Engineer: The target is a bacterial nucleotidyltransferase family protein, with this sequence: MRYRDYEEFIAALNAHDVRHLIVGAHAVAFHATPRATNLDIYLGPEEGNATRALAALRAFFGGADLEYSVANLTDPNMVIQLGVAPVRIDLLTSLDGVSSFDEAWDRRVDAGYGPVAAHYLGLEDLIAAKEAAGRPQDRADVASLSKKRAKKKD

The starting minibinder is: MDRSRNYIIVDIFAKNNEELIDFIIEAFEEEFPDKIEDVKISKNDDGNIVLTFFIRAEDKDIDADRVNELRERIVEKFPDGILYISLLFRR

A model of the two together, with the target as the first chain:
Amino acid sequence: MRYRDYEEFIAALNAHDVRHLIVGAHAVAFHATPRATNLDIYLGPEEGNATRALAALRAFFGGADLEYSVANLTDPNMVIQLGVAPVRIDLLTSLDGVSSFDEAWDRRVDAGYGPVAAHYLGLEDLIAAKEAAGRPQDRADVASLSKKRAKKKD
Amino acid sequence: MDRSRNYIIVDIFAKNNEELIDFIIEAFEEEFPDKIEDVKISKNDDGNIVLTFFIRAEDKDIDADRVNELRERIVEKFPDGILYISLLFRR
Repeated sequence: MRYRDYEEFIAALNAHDVRHLIVGAHAVAFHATPRATNLDIYLGPEEGNATRALAALRAFFGGADLEYSVANLTDPNMVIQLGVAPVRIDLLTSLDGVSSFDEAWDRRVDAGYGPVAAHYLGLEDLIAAKEAAGRPQDRADVASLSKKRAKKKD
Repeated sequence: MDRSRNYIIVDIFAKNNEELIDFIIEAFEEEFPDKIEDVKISKNDDGNIVLTFFIRAEDKDIDADRVNELRERIVEKFPDGILYISLLFRR
């Protein structure tokens, strides 16, 4: 059930052409050392994308009349948390350390999440976001990611 | 009703079980006495119940943590009763 929810959520975003980037712990797991719990999604914050994201959310929740709005999904100050333990999906409309969604999108890594197409925040942007956050786990993640980046003394 | 500036908005997607629904409502009312401005009850396309709470909060980060702790207690008592929870607020 748990990882089915994440696969289904990403599939719903894909089905509605939502530009989004997997960030946080799942992006760290992708680039470096597996350690994933929450699914963190950075949504492209432009109004057209927010409209499509809202449609995807409504479909994911069985057509429920959610109290979300397009204005909510474009507001950098919104906190949006979905799921029931152990599933937690956080939707981010901004990401510290990353100044432009469009630039991060251009540097993304396209891969998979199980059988589902997935888009990951690029390694340099992920390191920048973790450095901006600065908590102890973020510093540990930077260490792991920096080993991958180290370019092999080449 | 997009008034997320003044509320924490909680959508709870639950199985259609009267005991569960009553427990959820009572638990929220006990946790947030006199702070719940509205409770909406509806069904989604799958026939599950959607409960929406509009909670007036003075410190949204602290009150959101209380909602998260409350959801853990609900899930502990009814482990298969809650399908999803959505928490929305503006900092």

Analyst: Every structure and binding outcome here is a computed prediction, and none has been checked by experiment.

Engineer: The first variant swaps L to E at position 88, in the binder's fourth strand, where the leucine rests against target Y68, N72, M78 and I80. What happens?

Analyst: Predicted binding is weaker, and the binder has no reliable placement on the target. A charged carboxylate is probably a poor match for that largely hydrophobic patch. The starting design remains the reference.

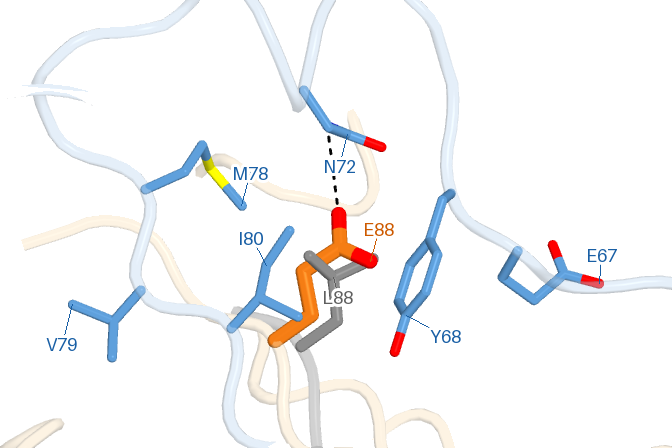
Binder swap L88E near target Y68, N72, M78 and I80, with the old side chain gray, the new one orange and target residues blue. Each close-up shows one of several predicted models, with close polar atoms joined by dashes; the text goes by what most predictions agree on, which may be fewer bonds.

Engineer: Next come F to D at position 13, N to T at 68 and R to Y at 71. F13, in the first strand, touches target F61, A64 and L66. In the second helix, N68 hydrogen-bonds to target Q81, and R71 to target G83's backbone.

Analyst: Predicted binding holds level, so the reference stays. D13 only grazes target F61, while T68 meets target V84 and Y71 meets target M1 and V84. Gains along the helix may offset losses on the strand, but the swaps can't be judged separately.

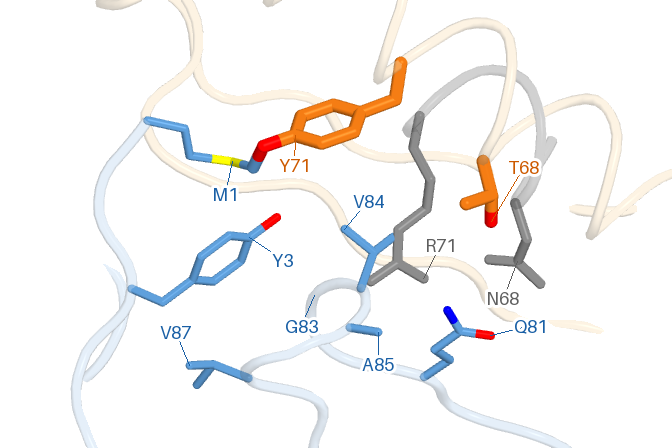
Binder swaps R71Y and N68T, with target M1, Q81, G83 and V84.

Engineer: What about V to I at position 50, in the third strand? The valine just brushes target A64.

Analyst: There is no real change in predicted binding. Isoleucine's extra carbon reaches target A64, while binder L87 loses its side-chain contact with target Q81. The added contact seems too minor to matter, and the swap is left behind.

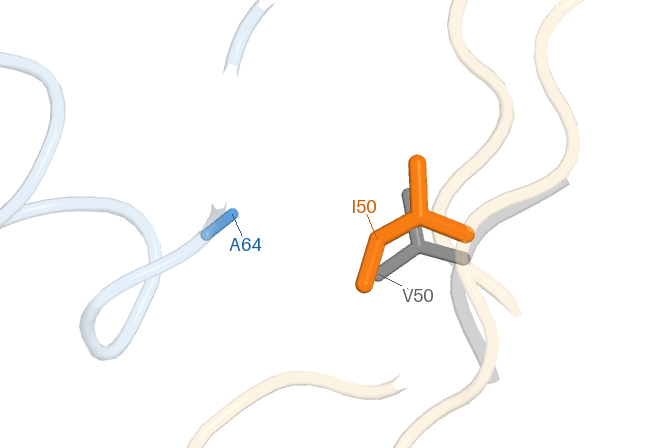
Binder swap V50I beside target A64.

Engineer: And L to M at position 83, in the fourth strand, where leucine hardly reaches target V84?

Analyst: The swap is expected to neither help nor hurt. Methionine makes no lasting target contact, so this side chain probably contributes little. The reference is unchanged.

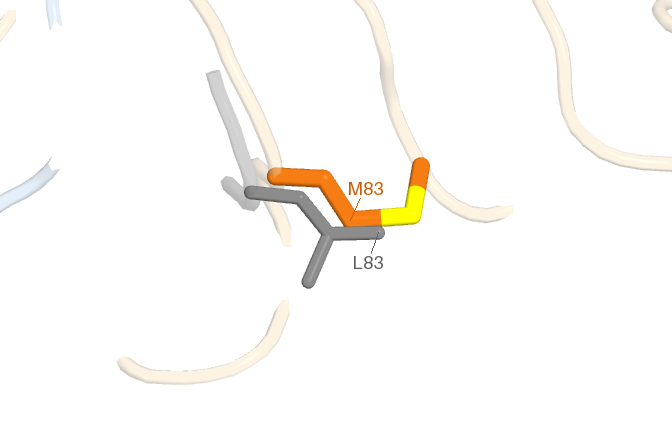
Binder swap L83M, with no target residue close enough to draw.

Engineer: Now L to V at position 87, also in the fourth strand. The leucine lies against target Q81, and their backbones share a hydrogen bond.

Analyst: Predicted binding is about the same, and valine isn't kept. The backbone bond survives without the side-chain contact, which suggests that contact is dispensable. Elsewhere, binder R71 reaches target V84 and binder Y84 reaches target M1.

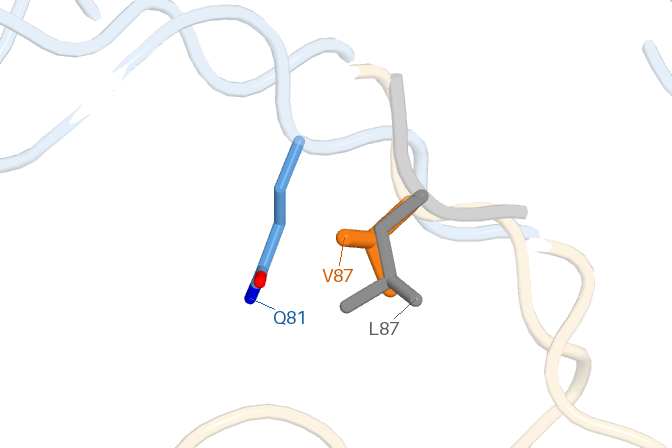
Binder swap L87V beside target Q81.

Engineer: What does I to G at position 9 do? This first-strand isoleucine leans on target E67.

Analyst: It leaves predicted binding essentially where it was. Glycine loses the contact, but binder T52 now meets target E67, perhaps compensating. The starting design is still the reference.

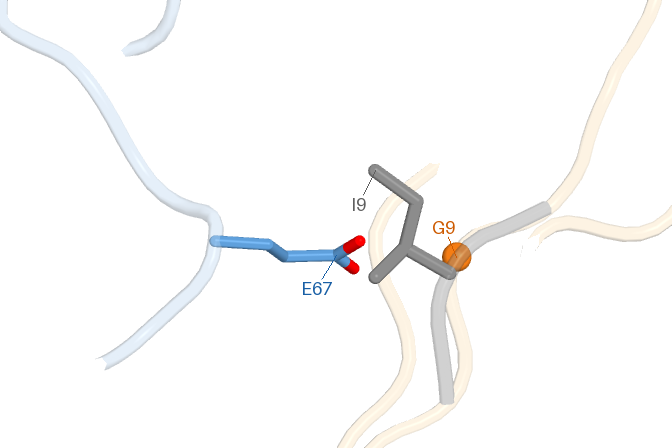
Binder swap I9G near target E67.

Engineer: Back at position 87, suppose L goes to A, replacing the side chain that lies against target Q81.

Analyst: That is predicted to boost binding, and it becomes the reference. The backbone bond to target Q81 persists. Binder I9 shifts from target E67 to Y68, and binder D11 now touches target L66 and hydrogen-bonds to target Y68. The sheet may settle differently, though that doesn't establish a general preference for small residues here.

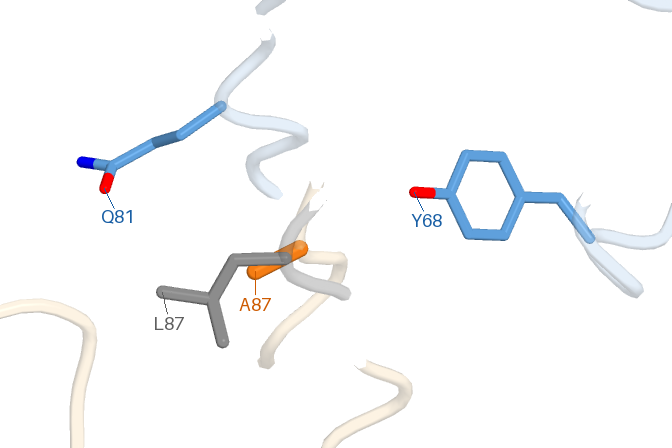
Binder swap L87A, with target Y68 and Q81.

Engineer: On that reference, take L to K at position 88, where leucine sits among target Y68, N72, M78 and I80.

Analyst: Predicted binding is much weaker, and the model finds no dependable binding arrangement. With both charges faring poorly, the likely problem is putting any charge where a hydrophobic side chain nestles. Leucine stays.

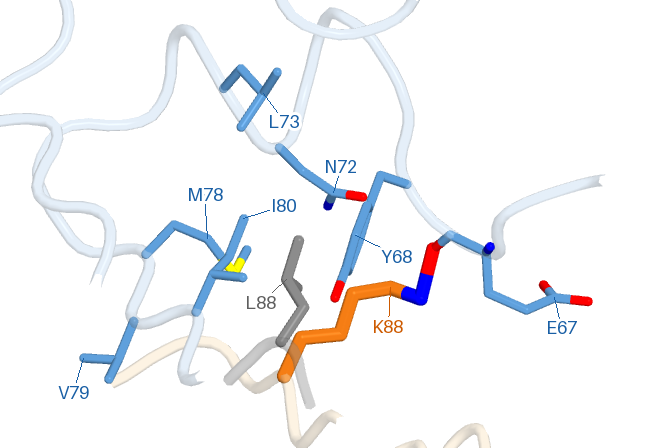
Binder swap L88K amid target Y68, N72, M78 and I80.

Engineer: How about R to Y at position 91, the binder's tail end? Arginine touches target N77 and V79, hydrogen-bonds to target S94, and pairs backbones with target N77.

Analyst: Little changes in predicted binding. Tyrosine keeps the backbone bond and lies against target N77 and M78, giving up the bonds to S94. That looks like an even trade, and the reference keeps arginine.

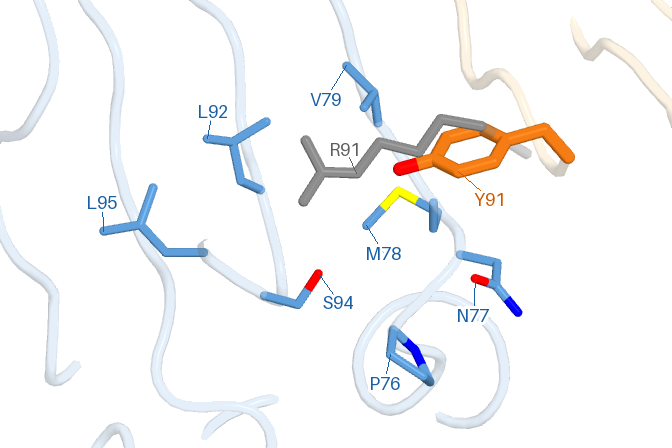
Binder swap R91Y, with target N77, M78, V79 and S94.

Engineer: The next variant combines F to W at position 13, T to K at 52 and Y to Q at 84. F13 touches target F61, A64 and L66, and third-strand T52 touches target E67. Y84, in the fourth strand, meets target R2, F61, L82 and G83 and hydrogen-bonds to L82's backbone.

Analyst: Together they are expected to hurt binding, so none is kept. W13 retains the same partners, and K52 adds a hydrogen bond to target D65's backbone, but Q84 touches only target F61. Binder D11 and D45 also lose hydrogen bonds, to target Y68 and G62. Losing tyrosine's broad ring is a plausible cause, but no swap is isolated.

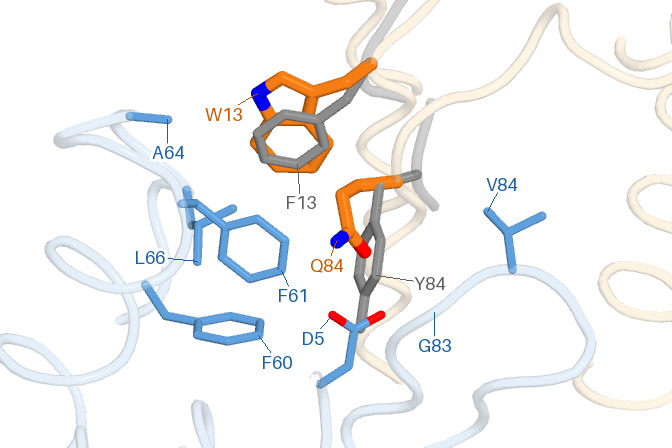
Binder swaps Y84Q and F13W, with target F60, F61, A64, L66 and G83.

Engineer: What of S to A at position 86? This fourth-strand serine hydrogen-bonds to target Y68 and touches target L82.

Analyst: Predicted binding is stronger, even though binder Y84 loses its contacts with target L82 and G83. Alanine sits against target L66, and a methyl group probably suits these nonpolar surroundings better than a hydroxyl that must shed water. The reference now carries A86 and A87.

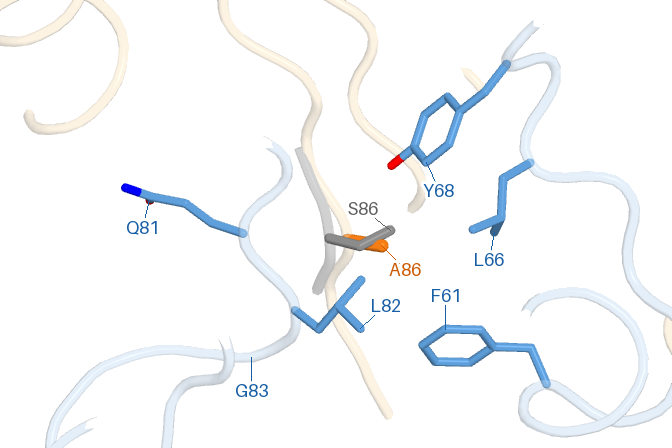
Binder swap S86A among target F61, L66, Y68 and L82.

Engineer: Then N to K at position 68, in the second helix? In this reference, the asparagine only skims target V84.

Analyst: The effect on predicted binding is negligible. Lysine merely brushes target A85, so the position appears peripheral. The reference stands.

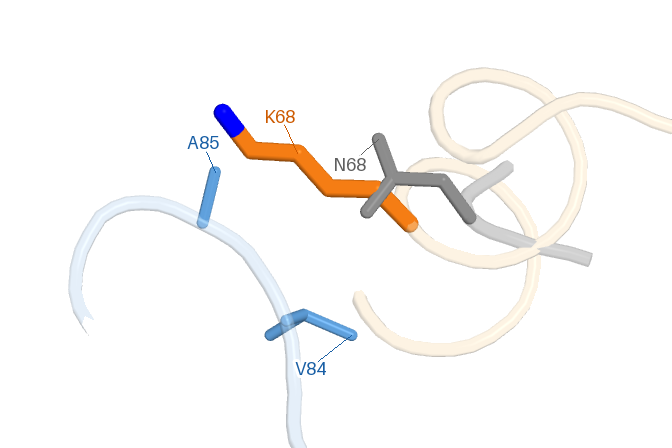
Binder swap N68K near target V84 and A85.

Engineer: Consider D to K at position 38, A to S at 64 and A to L at 87. Neither D38, in the second strand, nor the binder's A64, in the second helix, keeps a target contact. A87's backbone hydrogen-bonds to target Y68 and Q81.

Analyst: The combination is predicted to boost binding, and all three swaps enter the reference. K38 stays clear of the target, S64 grazes target Q81, and L87 keeps the backbone bond to Q81. Binder Y84 gains target M1, L82 and G83, while binder D11 loses its bond to target Y68. The contacts don't single out a cause. Since leaving leucine helped earlier, the preference at 87 may depend on the surrounding sequence.

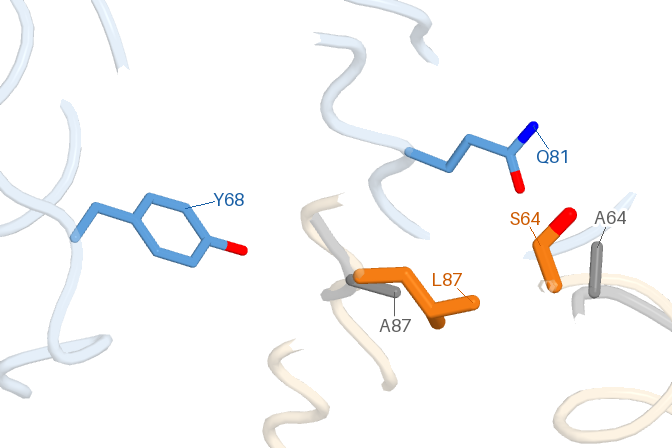
Binder swaps A87L and A64S, with target Y68 and Q81.

Engineer: What happens with I to P at position 85, in the fourth strand? Isoleucine touches target G83, and their backbones are hydrogen-bonded.

Analyst: Predicted binding is weaker, so isoleucine stays. Proline retains a backbone bond to target G83 and adds contact with target V84, while binder Y84 loses target M1. The contacts hardly explain the drop, but proline's rigid ring and missing amide hydrogen may strain the strand.

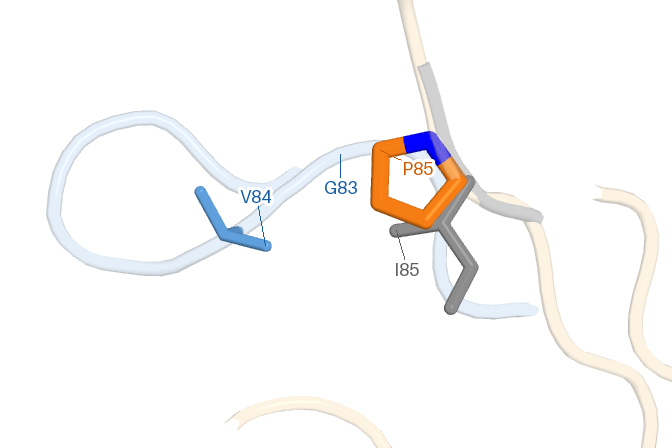
Binder swap I85P beside target G83 and V84.

Engineer: Now E to D at position 26, L to V at 83 and F to Y at 89. Neither E26, in the first helix, nor L83 holds a target contact. Fourth-strand F89 touches target V79 and Q81 and pairs backbones with V79.

Analyst: Predicted binding hardly moves, and the reference is retained. D26 and V83 stay off the target. Y89 keeps both interactions with target V79, while binder L87 takes over the contact with target Q81, so either ring seems acceptable. Binder Y84 loses target M1, L82 and G83 without an evident net cost.

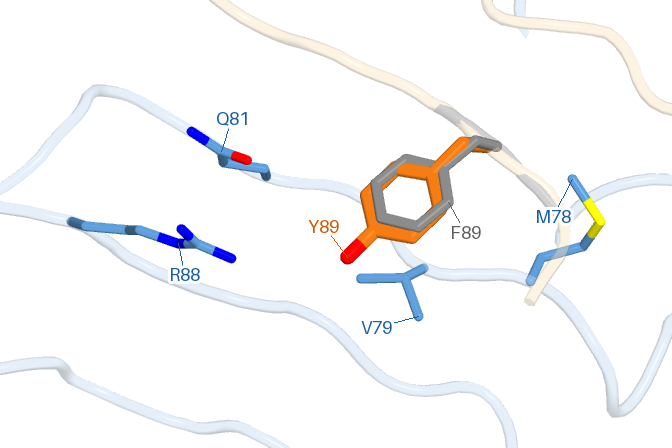
Binder swap F89Y, with target M78, V79 and Q81.

Engineer: And L to N at position 88, again replacing the leucine against target Y68, N72, M78 and I80?

Analyst: It is predicted to diminish binding sharply and isn't kept. Of those partners, asparagine retains only Y68, and binder I9 and D11 lose target Y68 and L66, respectively. Even an uncharged polar residue of similar size fares badly, which points to a need for hydrophobic contact.

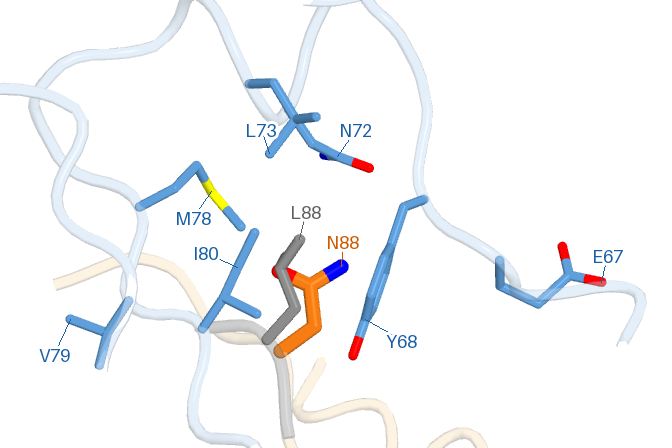
Binder swap L88N amid target Y68, N72, M78 and I80.

Engineer: What about L to Y at position 87, where leucine now contributes just its backbone bond to target Q81?

Analyst: This swap is expected to hurt binding, so leucine remains. Tyrosine keeps the bond and lies against target Q81, but binder Y84 loses target M1, L82 and G83. The previous loss of those same contacts had no evident cost, so they aren't a full explanation. The ring may be too bulky where alanine, valine and leucine fit.

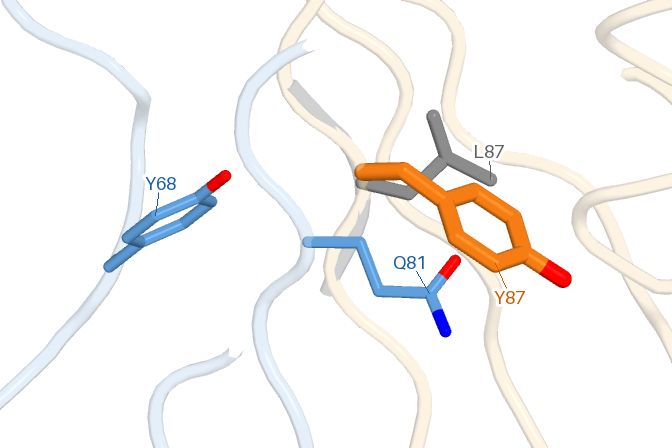
Binder swap L87Y, with target Y68 and Q81.

Engineer: Which design comes out best overall?

Analyst: The one carrying D38K, A64S and S86A, with position 87 back at leucine. Its predicted binding is much stronger than the starting design's, and its interface is modelled with confidence. Its sequence is: MDRSRNYIIVDIFAKNNEELIDFIIEAFEEEFPDKIEKVKISKNDDGNIVLTFFIRAEDKDIDSDRVNELRERIVEKFPDGILYIALLFRR

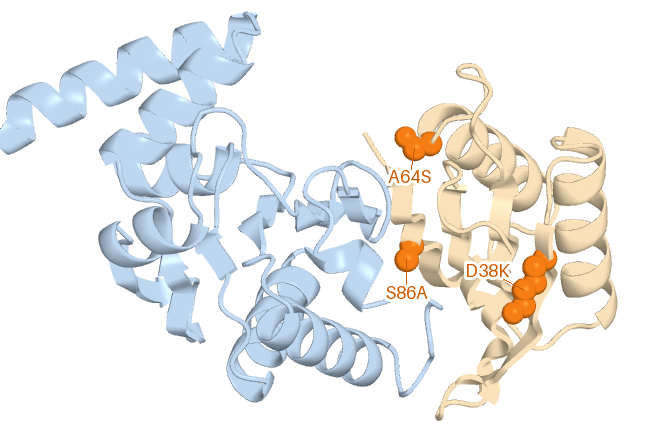
The whole final complex, with the target pale blue, the binder pale orange and side chains that differ from the start as orange spheres.

Engineer: So what does this target want from a binder?

Analyst: The predictions favor a strand that pairs edge to edge with the target's, with the backbones of binder positions 85, 87, 89 and 91 bonding to target G83, Q81, V79 and N77. The clearest side-chain preference is for hydrophobic leucine at binder 88, against target Y68, N72, M78 and I80. Alanine is favored over serine at 86, near target L66. Position 87 accepts small or medium aliphatic residues, and 89 appears to take phenylalanine or tyrosine. Binder Y84 and F13 cover target F61, and binder K40 and R90 form salt bridges with target E67 and D75, though none of these is tested alone. Binder positions 9, 50, 68, 83 and 91 tolerate the swaps tried. The predictions argue against proline at 85, bulky tyrosine at 87 and, above all, charged or polar residues at 88.